# Mutating a nanobody against a T5p118-like protein

The target is a *Xenorhabdus bovienii* protein similar to T5p118 from bacteriophage T5.

Target sequence: MITQGKLKNLLSYNPDSGEFYWNESKNNQLKAGDKAGWINGEGYINIEIEGMCYKSHRLAWLYMYGYTPKIIDHINRIRNDNRIINLRECDFSENARNRKIQINNKSGRVLNS

Starting nanobody binder, numbered sequentially along the chain: QVQLVESGGGLAKPGGSLRLSCVATGTTYDINVMGWYRQAPGKDRELVAEIFINGFARYADSVKGRFTISRDDAKNAVYLQMSDLKSEDTAVYYCNIIIVKRRGGEVTVDTYWGQGTRVTVSS

Computed backbone of the complex, before any changes:
């Protein structure tokens, strides 16, 4: 599992374009500043980091928010559009478990499990 | 309100140098990405260089080795040192900044553009 800190050390993410770029050259085929990743057969962008393959939209979330939700959806349903504003957490729901209280208000009263 | 003020454009001869400056005012947020784009007549706007808050900079292939981008976060400024200018560098250059705001678990991305400063490279 890659950490946010290691991710930021290896790659830079432009949240307006949704693209990741390598911070340093790794070999003759991967140069500093190159776009990271490729589109897989399902339309997602994959990025290989140190032998492990990741989905770019999940890395974008980790980069921007510092954690990784169970499910991250593309709002416009275009799977290679990884601008952070096009991503949403679908970690459930969770809300369903214990928030009976009023929600308070909504803002500071939600507890994570 | 956020405003970007560009300066440093003008006329240069081939092989010459110019330094573009852009200062952002009207925000207290950290600026995540600062950059320069350019648009020549009849062409689409293209990235020239951008620099991330961690100091990483990337460049269009056509300017690598000739242009250097830098940022001064104390002044909210971004600079483009342009050297070995060529006629194909003639364009209007636009400053661009990207501010990411985090409030209550939400993230918004605000993108701002300058008005442009003209660079002309001709003999």
């Amino acid at each position: 599992m890659i950490t946010q800190g290691k991710l930021k050390n290896l790659l830079s993410y432009n949240p307006d374009s949704g693209e990741f770029y390598w911070n340093e050259s790794k070999n003759n085929q991967l140069k500093a500043g190159d776009k990271a990743g490729w589109i897989n057969g399902e339309g997602y962008i994959n990025i290989e980091i140190e032998g492990m393959c990741y989905k770019s939209h999940r890395l974008a979330w980790l980069y921007m928010y510092g954690y990784t939700p169970k499910i991250i959806d593309h709002i416009n349903r275009i799977r290679n559009d990884n601008r952070i504003i096009n991503l949403r957490e679908c970690d459930f729901s969770e809300n369903a478990r214990n928030r009976k209280i009023q929600i308070n208000n909504k803002s500071g009263r939600v507890l994570n499990s | 309100q956020v405003q970007l003020v560009e300066s440093g454009g003008g006329l240069a001869k081939p092989g010459g140098s110019l330094r573009l400056s852009c200062v952002a005012t009207g925000t207290t947020y950290d600026i995540n990405v600062m950059g320069w784009y350019r648009q020549a007549p009849g062409k689409d706007r293209e990235l020239v260089a951008e620099i991330f808050i961690n100091g990483f900079a990337r460049y269009a292939d056509s300017v690598k080795g000739r242009f250097t981008i830098s940022r001064d976060d104390a002044k909210n400024a971004v600079y483009l040192q342009m050297s070995d200018l060529k006629s194909e560098d003639t364009a209007v250059y636009y400053c661009n900044i990207i501010i990411v705001k985090r409030r209550g678990g939400e993230v918004t991305v605000d993108t701002y553009w300058g008005q442009g400063t003209r660079v002309t490279v001709s003999s």

All structures and outcomes here are computed, not measured, and real binding may differ.

## D30E

Problem: Is the binder mutation D30E predicted to hurt or help binding?

Solution: Neither. The longer side chain keeps its negative charge, and this CDR1 position has no lasting target contact before or after. Binder V109 newly touches target D16, but the starting design remains the current lead.

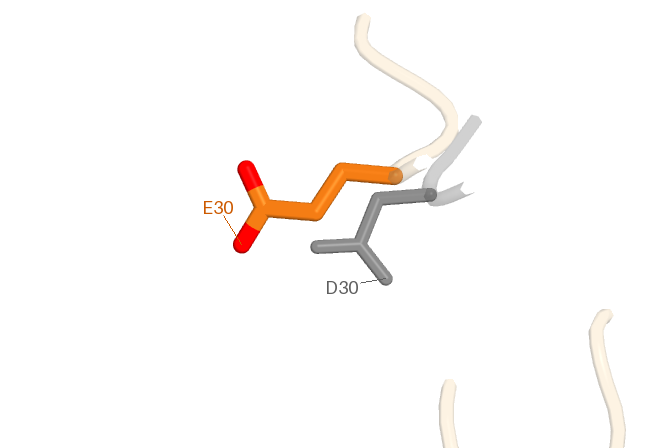
D30E has no target residue near enough to draw; close-ups show old side chains in gray, new ones in orange and target residues in blue. The close-ups each come from a single predicted structure, whose polar contacts are dashed; the text follows the consensus of the predictions, so the two can differ.

## V33T

Problem: Does V33T in CDR1 improve predicted binding?

Solution: No, it is roughly neutral. Valine grazes target N14 and P15; threonine, similar in size but polar, also grazes Y13. The binder moves, and its R58 gains a hydrogen bond to the target G33 backbone while its V100 and V107 lose contact with target P15 and I84, respectively. These changes may cancel, and the lead stands.

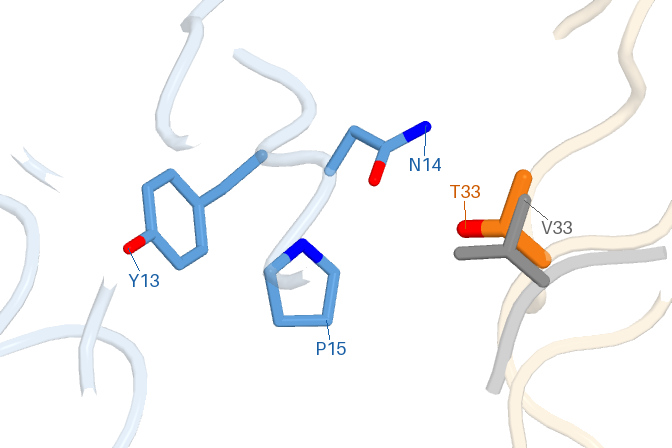
V33T beside target Y13, N14 and P15.

## R58P

Problem: Is predicted binding up, down or flat after R58P in CDR2?

Solution: Sharply down. Arginine rests against target Y21, whereas the proline candidate cannot be placed reliably. Proline lacks arginine's reach and may also distort the binder's backbone.

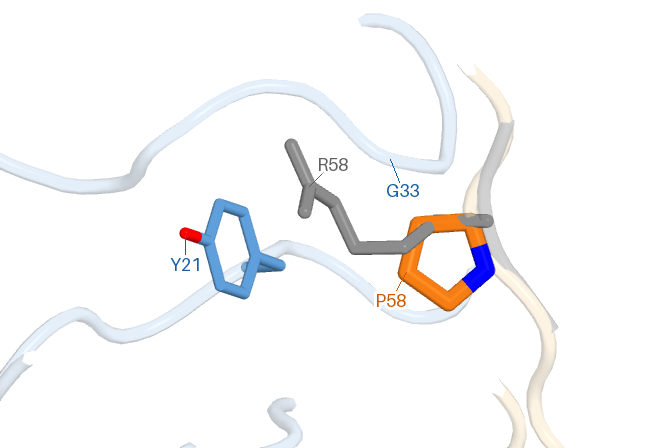
R58P laid onto the earlier pose, with target Y21 and G33.

## Y112Q

Problem: In which direction, if any, does Y112Q in CDR3 move predicted binding?

Solution: Upward, and this candidate becomes the current lead. Neither side chain steadily touches the target, so the effect is probably indirect. The binder resettles, bringing its V33 against target N14, its V100 against target I84 and its R102 into a salt bridge with target E89. Binder V107 and V109 give up packing against target Y65 and I85, respectively.

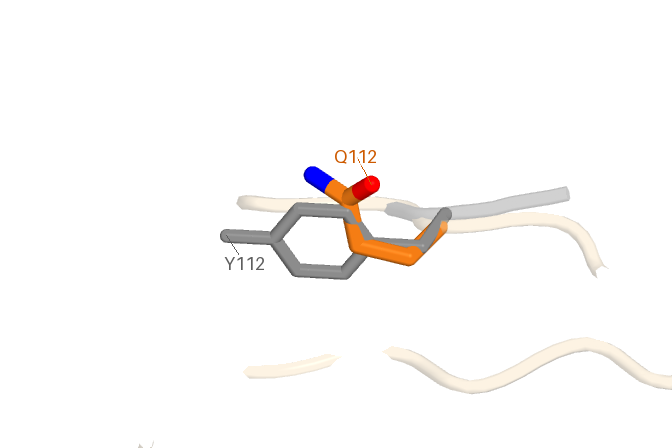
Y112Q, with no target residue near enough to draw.

## V33T on the Y112Q lead

Problem: Is predicted binding now increased, decreased or unchanged by V33T?

Solution: Decreased, so it is set aside. Valine now sits against target N14, while threonine only brushes N14 and P15. Binder N32 and V107 gain contacts, but V100 leaves target P15 and I84, and R102 loses its salt bridge to target E89. Undoing the recent gains may explain the decline.

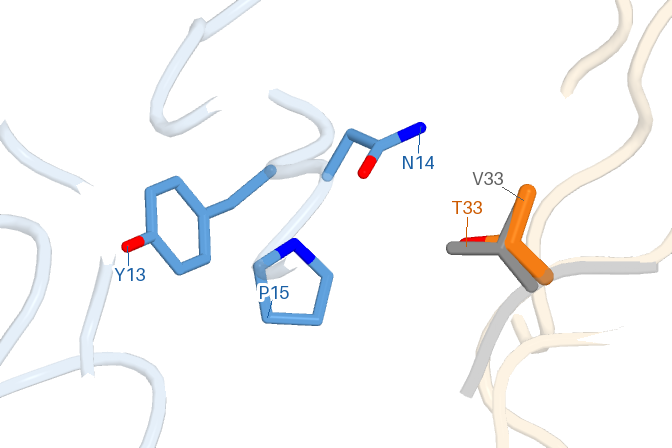
V33T near target Y13, N14 and P15.

## V107Y and T111R

Problem: Are V107Y and T111R, both in CDR3, predicted to be beneficial, detrimental or neutral together?

Solution: Detrimental, and neither is kept. Valine touches target I84; the larger tyrosine adds M64 and Y65 and hydrogen-bonds to the M64 backbone. Arginine replaces threonine's hydrogen bond to target D16 with a salt bridge. However, binder E50 and V33 let go of target N14, and binder V100 leaves target I84, which may outweigh the local gains.

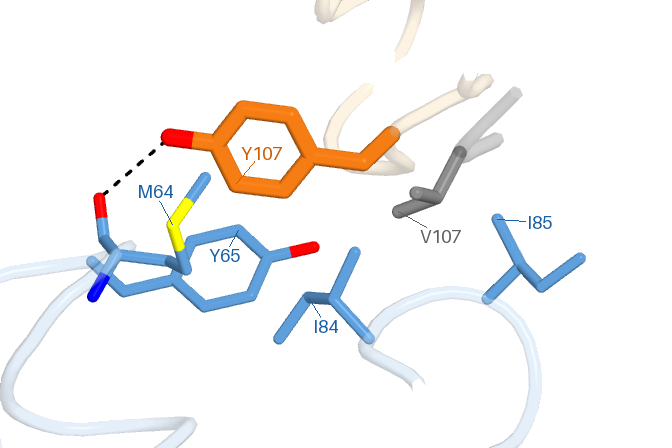
V107Y with target M64, Y65, I84 and I85.

## V100L and T111K

Problem: Is combining V100L and T111K in CDR3 expected to hurt or help binding?

Solution: It hurts, and the lead stands. Leucine retains valine's contacts with target P15 and M64 but misses I84. Lysine forms a salt bridge with target D16 in place of threonine's hydrogen bond. Meanwhile, binder R102 loses target E89, and binder N54 loses its hydrogen bond to the target K8 backbone. Neither mutation can be blamed alone, but pairing charges at D16 again fails to ensure a gain.

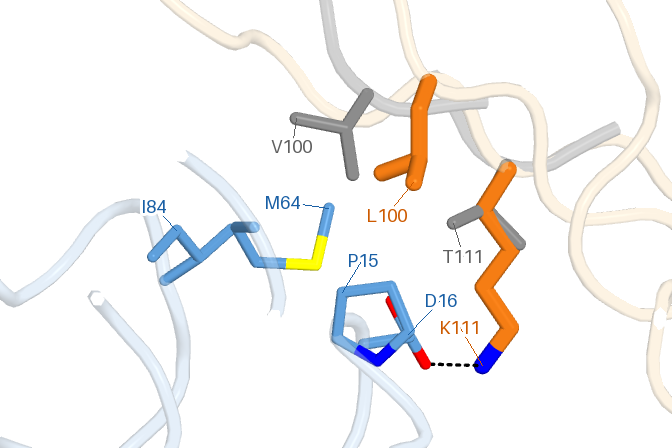
V100L and T111K with target P15, D16, M64 and I84.

## D30E and F56Y

Problem: Do D30E in CDR1 and F56Y in CDR2 together improve predicted binding?

Solution: Yes, and both enter the current lead. Position 30 still has no steady target partner. Phenylalanine lies against target N23, A32 and G33, whereas tyrosine lies against N9 and N23, polar neighbors that may suit its hydroxyl. Binder N54 also settles against target K8. D30E was neutral earlier, which points toward F56Y, though this candidate cannot separate them.

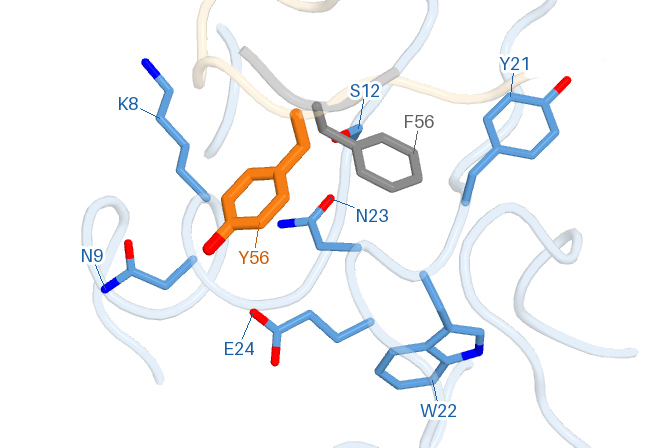
F56Y among target residues including K8, N9, N23 and E24.

## I98P

Problem: Does predicted binding go up, go down or stay flat with I98P in CDR3?

Solution: Down, so isoleucine stays. It leans on target D16, while proline has no lasting contact and the binder docks differently. Proline's constrained backbone may reshape the base of CDR3.

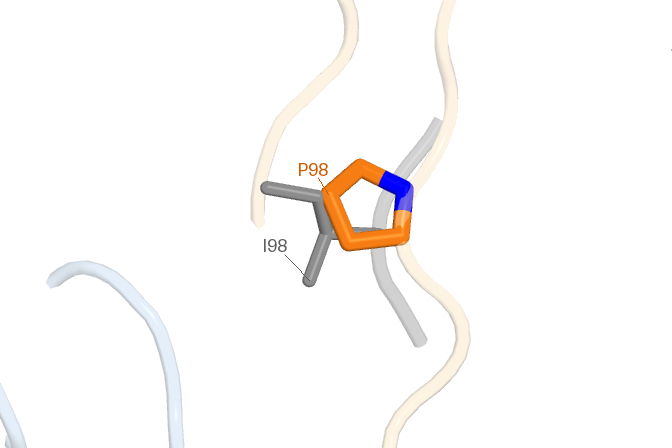
I98P with the old binder laid onto the new pose and no target residue near enough to draw.

## F52L and T111Y

Problem: Which way, if any, does predicted binding move with F52L in CDR2 and T111Y in CDR3?

Solution: Steeply downward, and both are dropped. Phenylalanine covers target S12, Y13, N14 and Y21, but in the displaced binder, leucine meets M64 and Y65 instead. Threonine only skims target D16 in this lead, while tyrosine hydrogen-bonds to E89. Binder N54 also loses target K8. The flat ring at 52 may anchor CDR2, although added bulk at 111 could also drive the move.

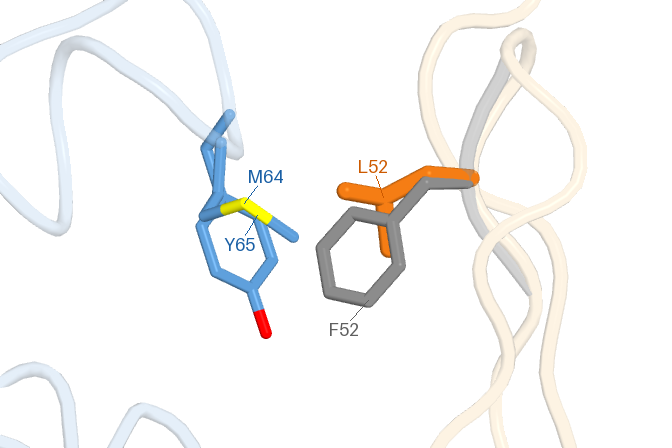
F52L with target M64 and Y65, the old binder laid onto the new pose.

## Y56K and R102Y

Problem: Is predicted binding increased, decreased or unchanged by Y56K in CDR2 with R102Y in CDR3?

Solution: Greatly decreased, so the lead stands. Lysine keeps target N23, loses N9 and forms a salt bridge with E24. Tyrosine at 102 keeps target Y65 but gives up arginine's contact with W61 and salt bridge with E89. The new charge pair apparently cannot cover the losses, though each mutation's share is unknown.

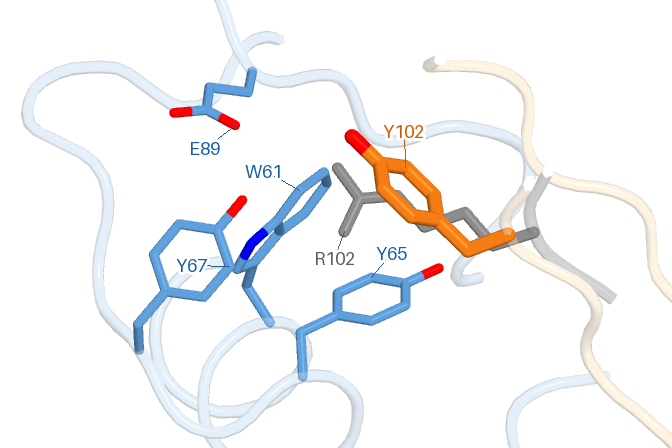
R102Y with target W61, Y65, Y67 and E89.

## V33T on the D30E, F56Y and Y112Q lead

Problem: Which label fits the predicted effect of V33T here: beneficial, detrimental or neutral?

Solution: Beneficial, and it joins the current lead. Valine's packing against target N14 gives way to light contact with Y13, N14 and P15. This time binder I53 gains contact with target Y63, with no losses elsewhere. Threonine's own contacts resemble those in earlier candidates, so its effect seems to depend on how the surrounding loops respond.

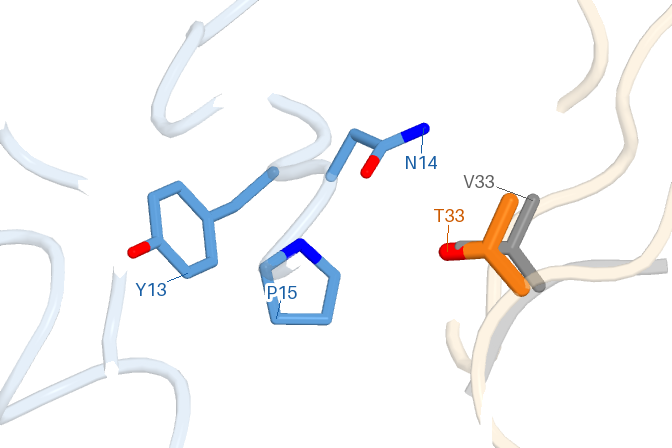
V33T next to target Y13, N14 and P15.

## V100Y

Problem: Is V100Y in CDR3 predicted to hurt or help binding?

Solution: It hurts badly and is discarded. Valine nestles among target P15, M64 and I84, while tyrosine retains only M64. The binder moves: its Y56 gains a hydrogen bond to target E24, but its I53, N54 and R102 lose contacts. Leucine also missed I84, suggesting that this hydrophobic spot suits a compact side chain.

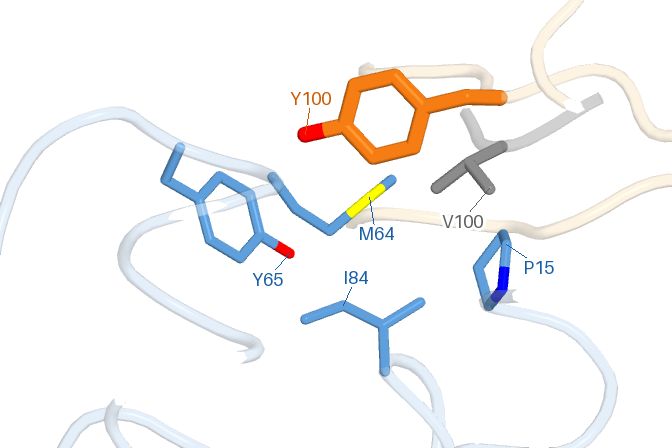
V100Y with target P15, M64, Y65 and I84.

## E50A and V107Y

Problem: Does pairing E50A in CDR2 with V107Y in CDR3 improve predicted binding?

Solution: No, it makes it far worse, and both are rejected. No dependable binding arrangement emerges. Alanine cannot make glutamate's hydrogen bond to target N14, and tyrosine adds bulk where valine meets target I84. Either could contribute.

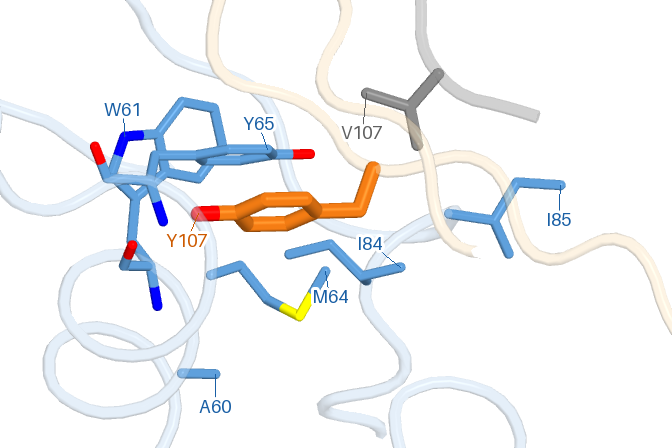
V107Y laid onto the earlier pose, with target residues including M64, Y65 and I84.

## N54Y and R58H

Problem: Up, down or flat: where does predicted binding go after N54Y and R58H in CDR2?

Solution: Far down, and the lead stands. The candidate's position on the target is uncertain. In the lead, asparagine hydrogen-bonds to target S12, Y63 and the backbone of K8 and L11, a network that bulky tyrosine probably cannot reproduce. Arginine hydrogen-bonds to target Y21 and touches G33, perhaps beyond histidine's reach. The two effects cannot be separated.

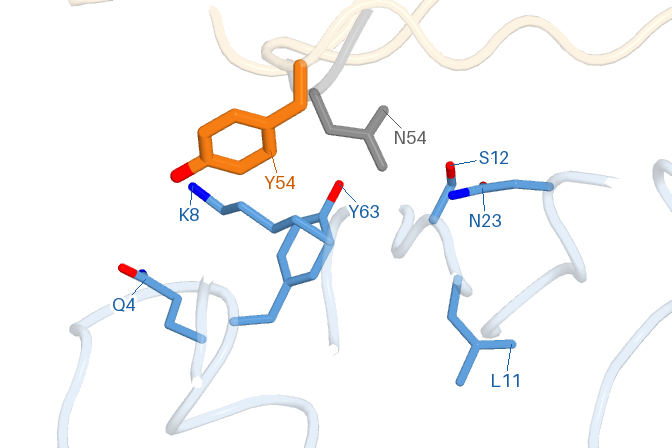
N54Y laid onto the earlier pose, with target residues including K8, L11, S12 and Y63.

## R102V

Problem: What direction of change, if any, is expected in binding for R102V in CDR3?

Solution: Strongly downward, so arginine stays. It lies along target Y65, hydrogen-bonds to Y67 and forms a salt bridge with E89; valine merely grazes Y65. Binder V100 also loses target I84, despite gains at binder V107 and V109. Together with the R102Y candidate, this suggests that the site needs length and positive charge.

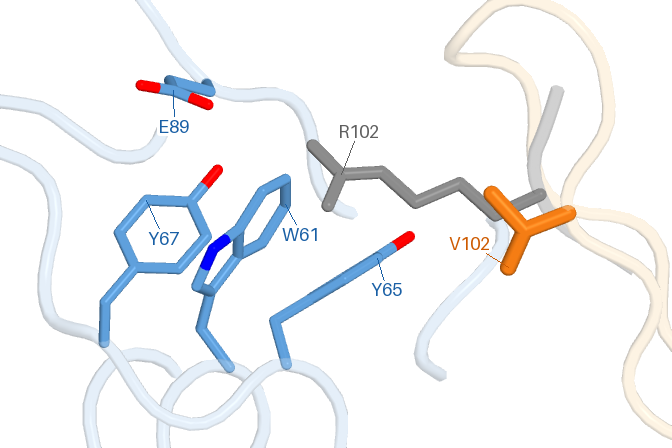
R102V with target W61, Y65, Y67 and E89.

## Y56F

Problem: Does Y56F in CDR2 leave predicted binding increased, decreased or unchanged?

Solution: Decreased, so tyrosine stays. Both rings rest against target N23, and the contacts do not explain the difference. Still, this isolated reversal supports a role for F56Y in the earlier gain.

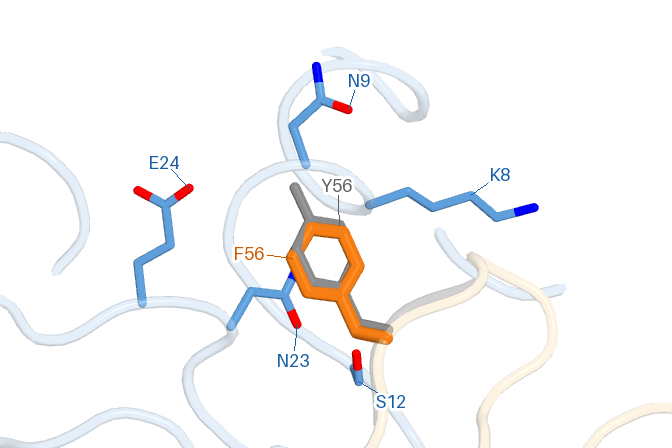
Y56F with target K8, N9, S12, N23 and E24.

## What this target wants from a binder

The best design carries D30E, V33T, F56Y and Y112Q, and is predicted to bind far better than the start.

Final sequence: QVQLVESGGGLAKPGGSLRLSCVATGTTYEINTMGWYRQAPGKDRELVAEIFINGYARYADSVKGRFTISRDDAKNAVYLQMSDLKSEDTAVYYCNIIIVKRRGGEVTVDTQWGQGTRVTVSS

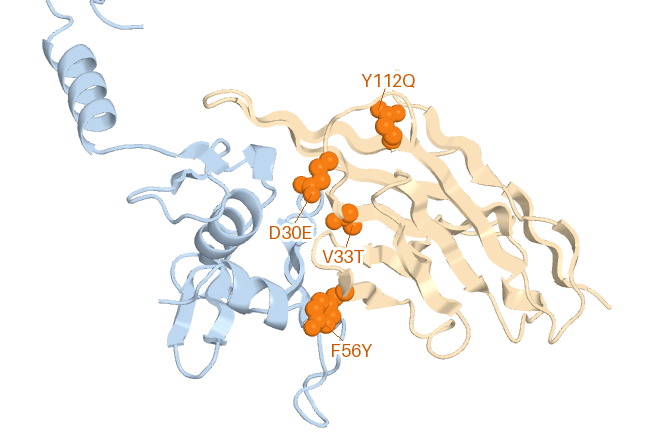
The final complex, with the target pale blue, the binder pale orange and the mutated side chains as orange spheres.

In the binder's CDR2, the predictions favor an aromatic F52 over target S12, Y13, N14 and Y21, and tyrosine at 56 beside target N23. They also favor hydrogen-bonding side chains: E50 for target N14, a small N54 for target K8, L11, S12 and Y63, and a long R58 for target Y21. Evidence for binder positions 50, 52 and 54 comes only from paired mutations.

In CDR3, they favor a compact, hydrophobic V100 among target P15, M64 and I84, and a long, positive R102 reaching target Y65, Y67 and E89. Binder V107 stays small beside target I84, while binder I98, V109 and T111 meet target D16. Glutamine at 112 and threonine at 33 appear to help indirectly, the latter only in the right background.

The predictions disfavor proline at binder positions 58 and 98, tyrosine at 100, and loss of arginine at 102. Candidates with larger residues at 107 or 111 also fare worse, though always alongside another mutation, and a new salt bridge is a poor trade when established contacts are lost.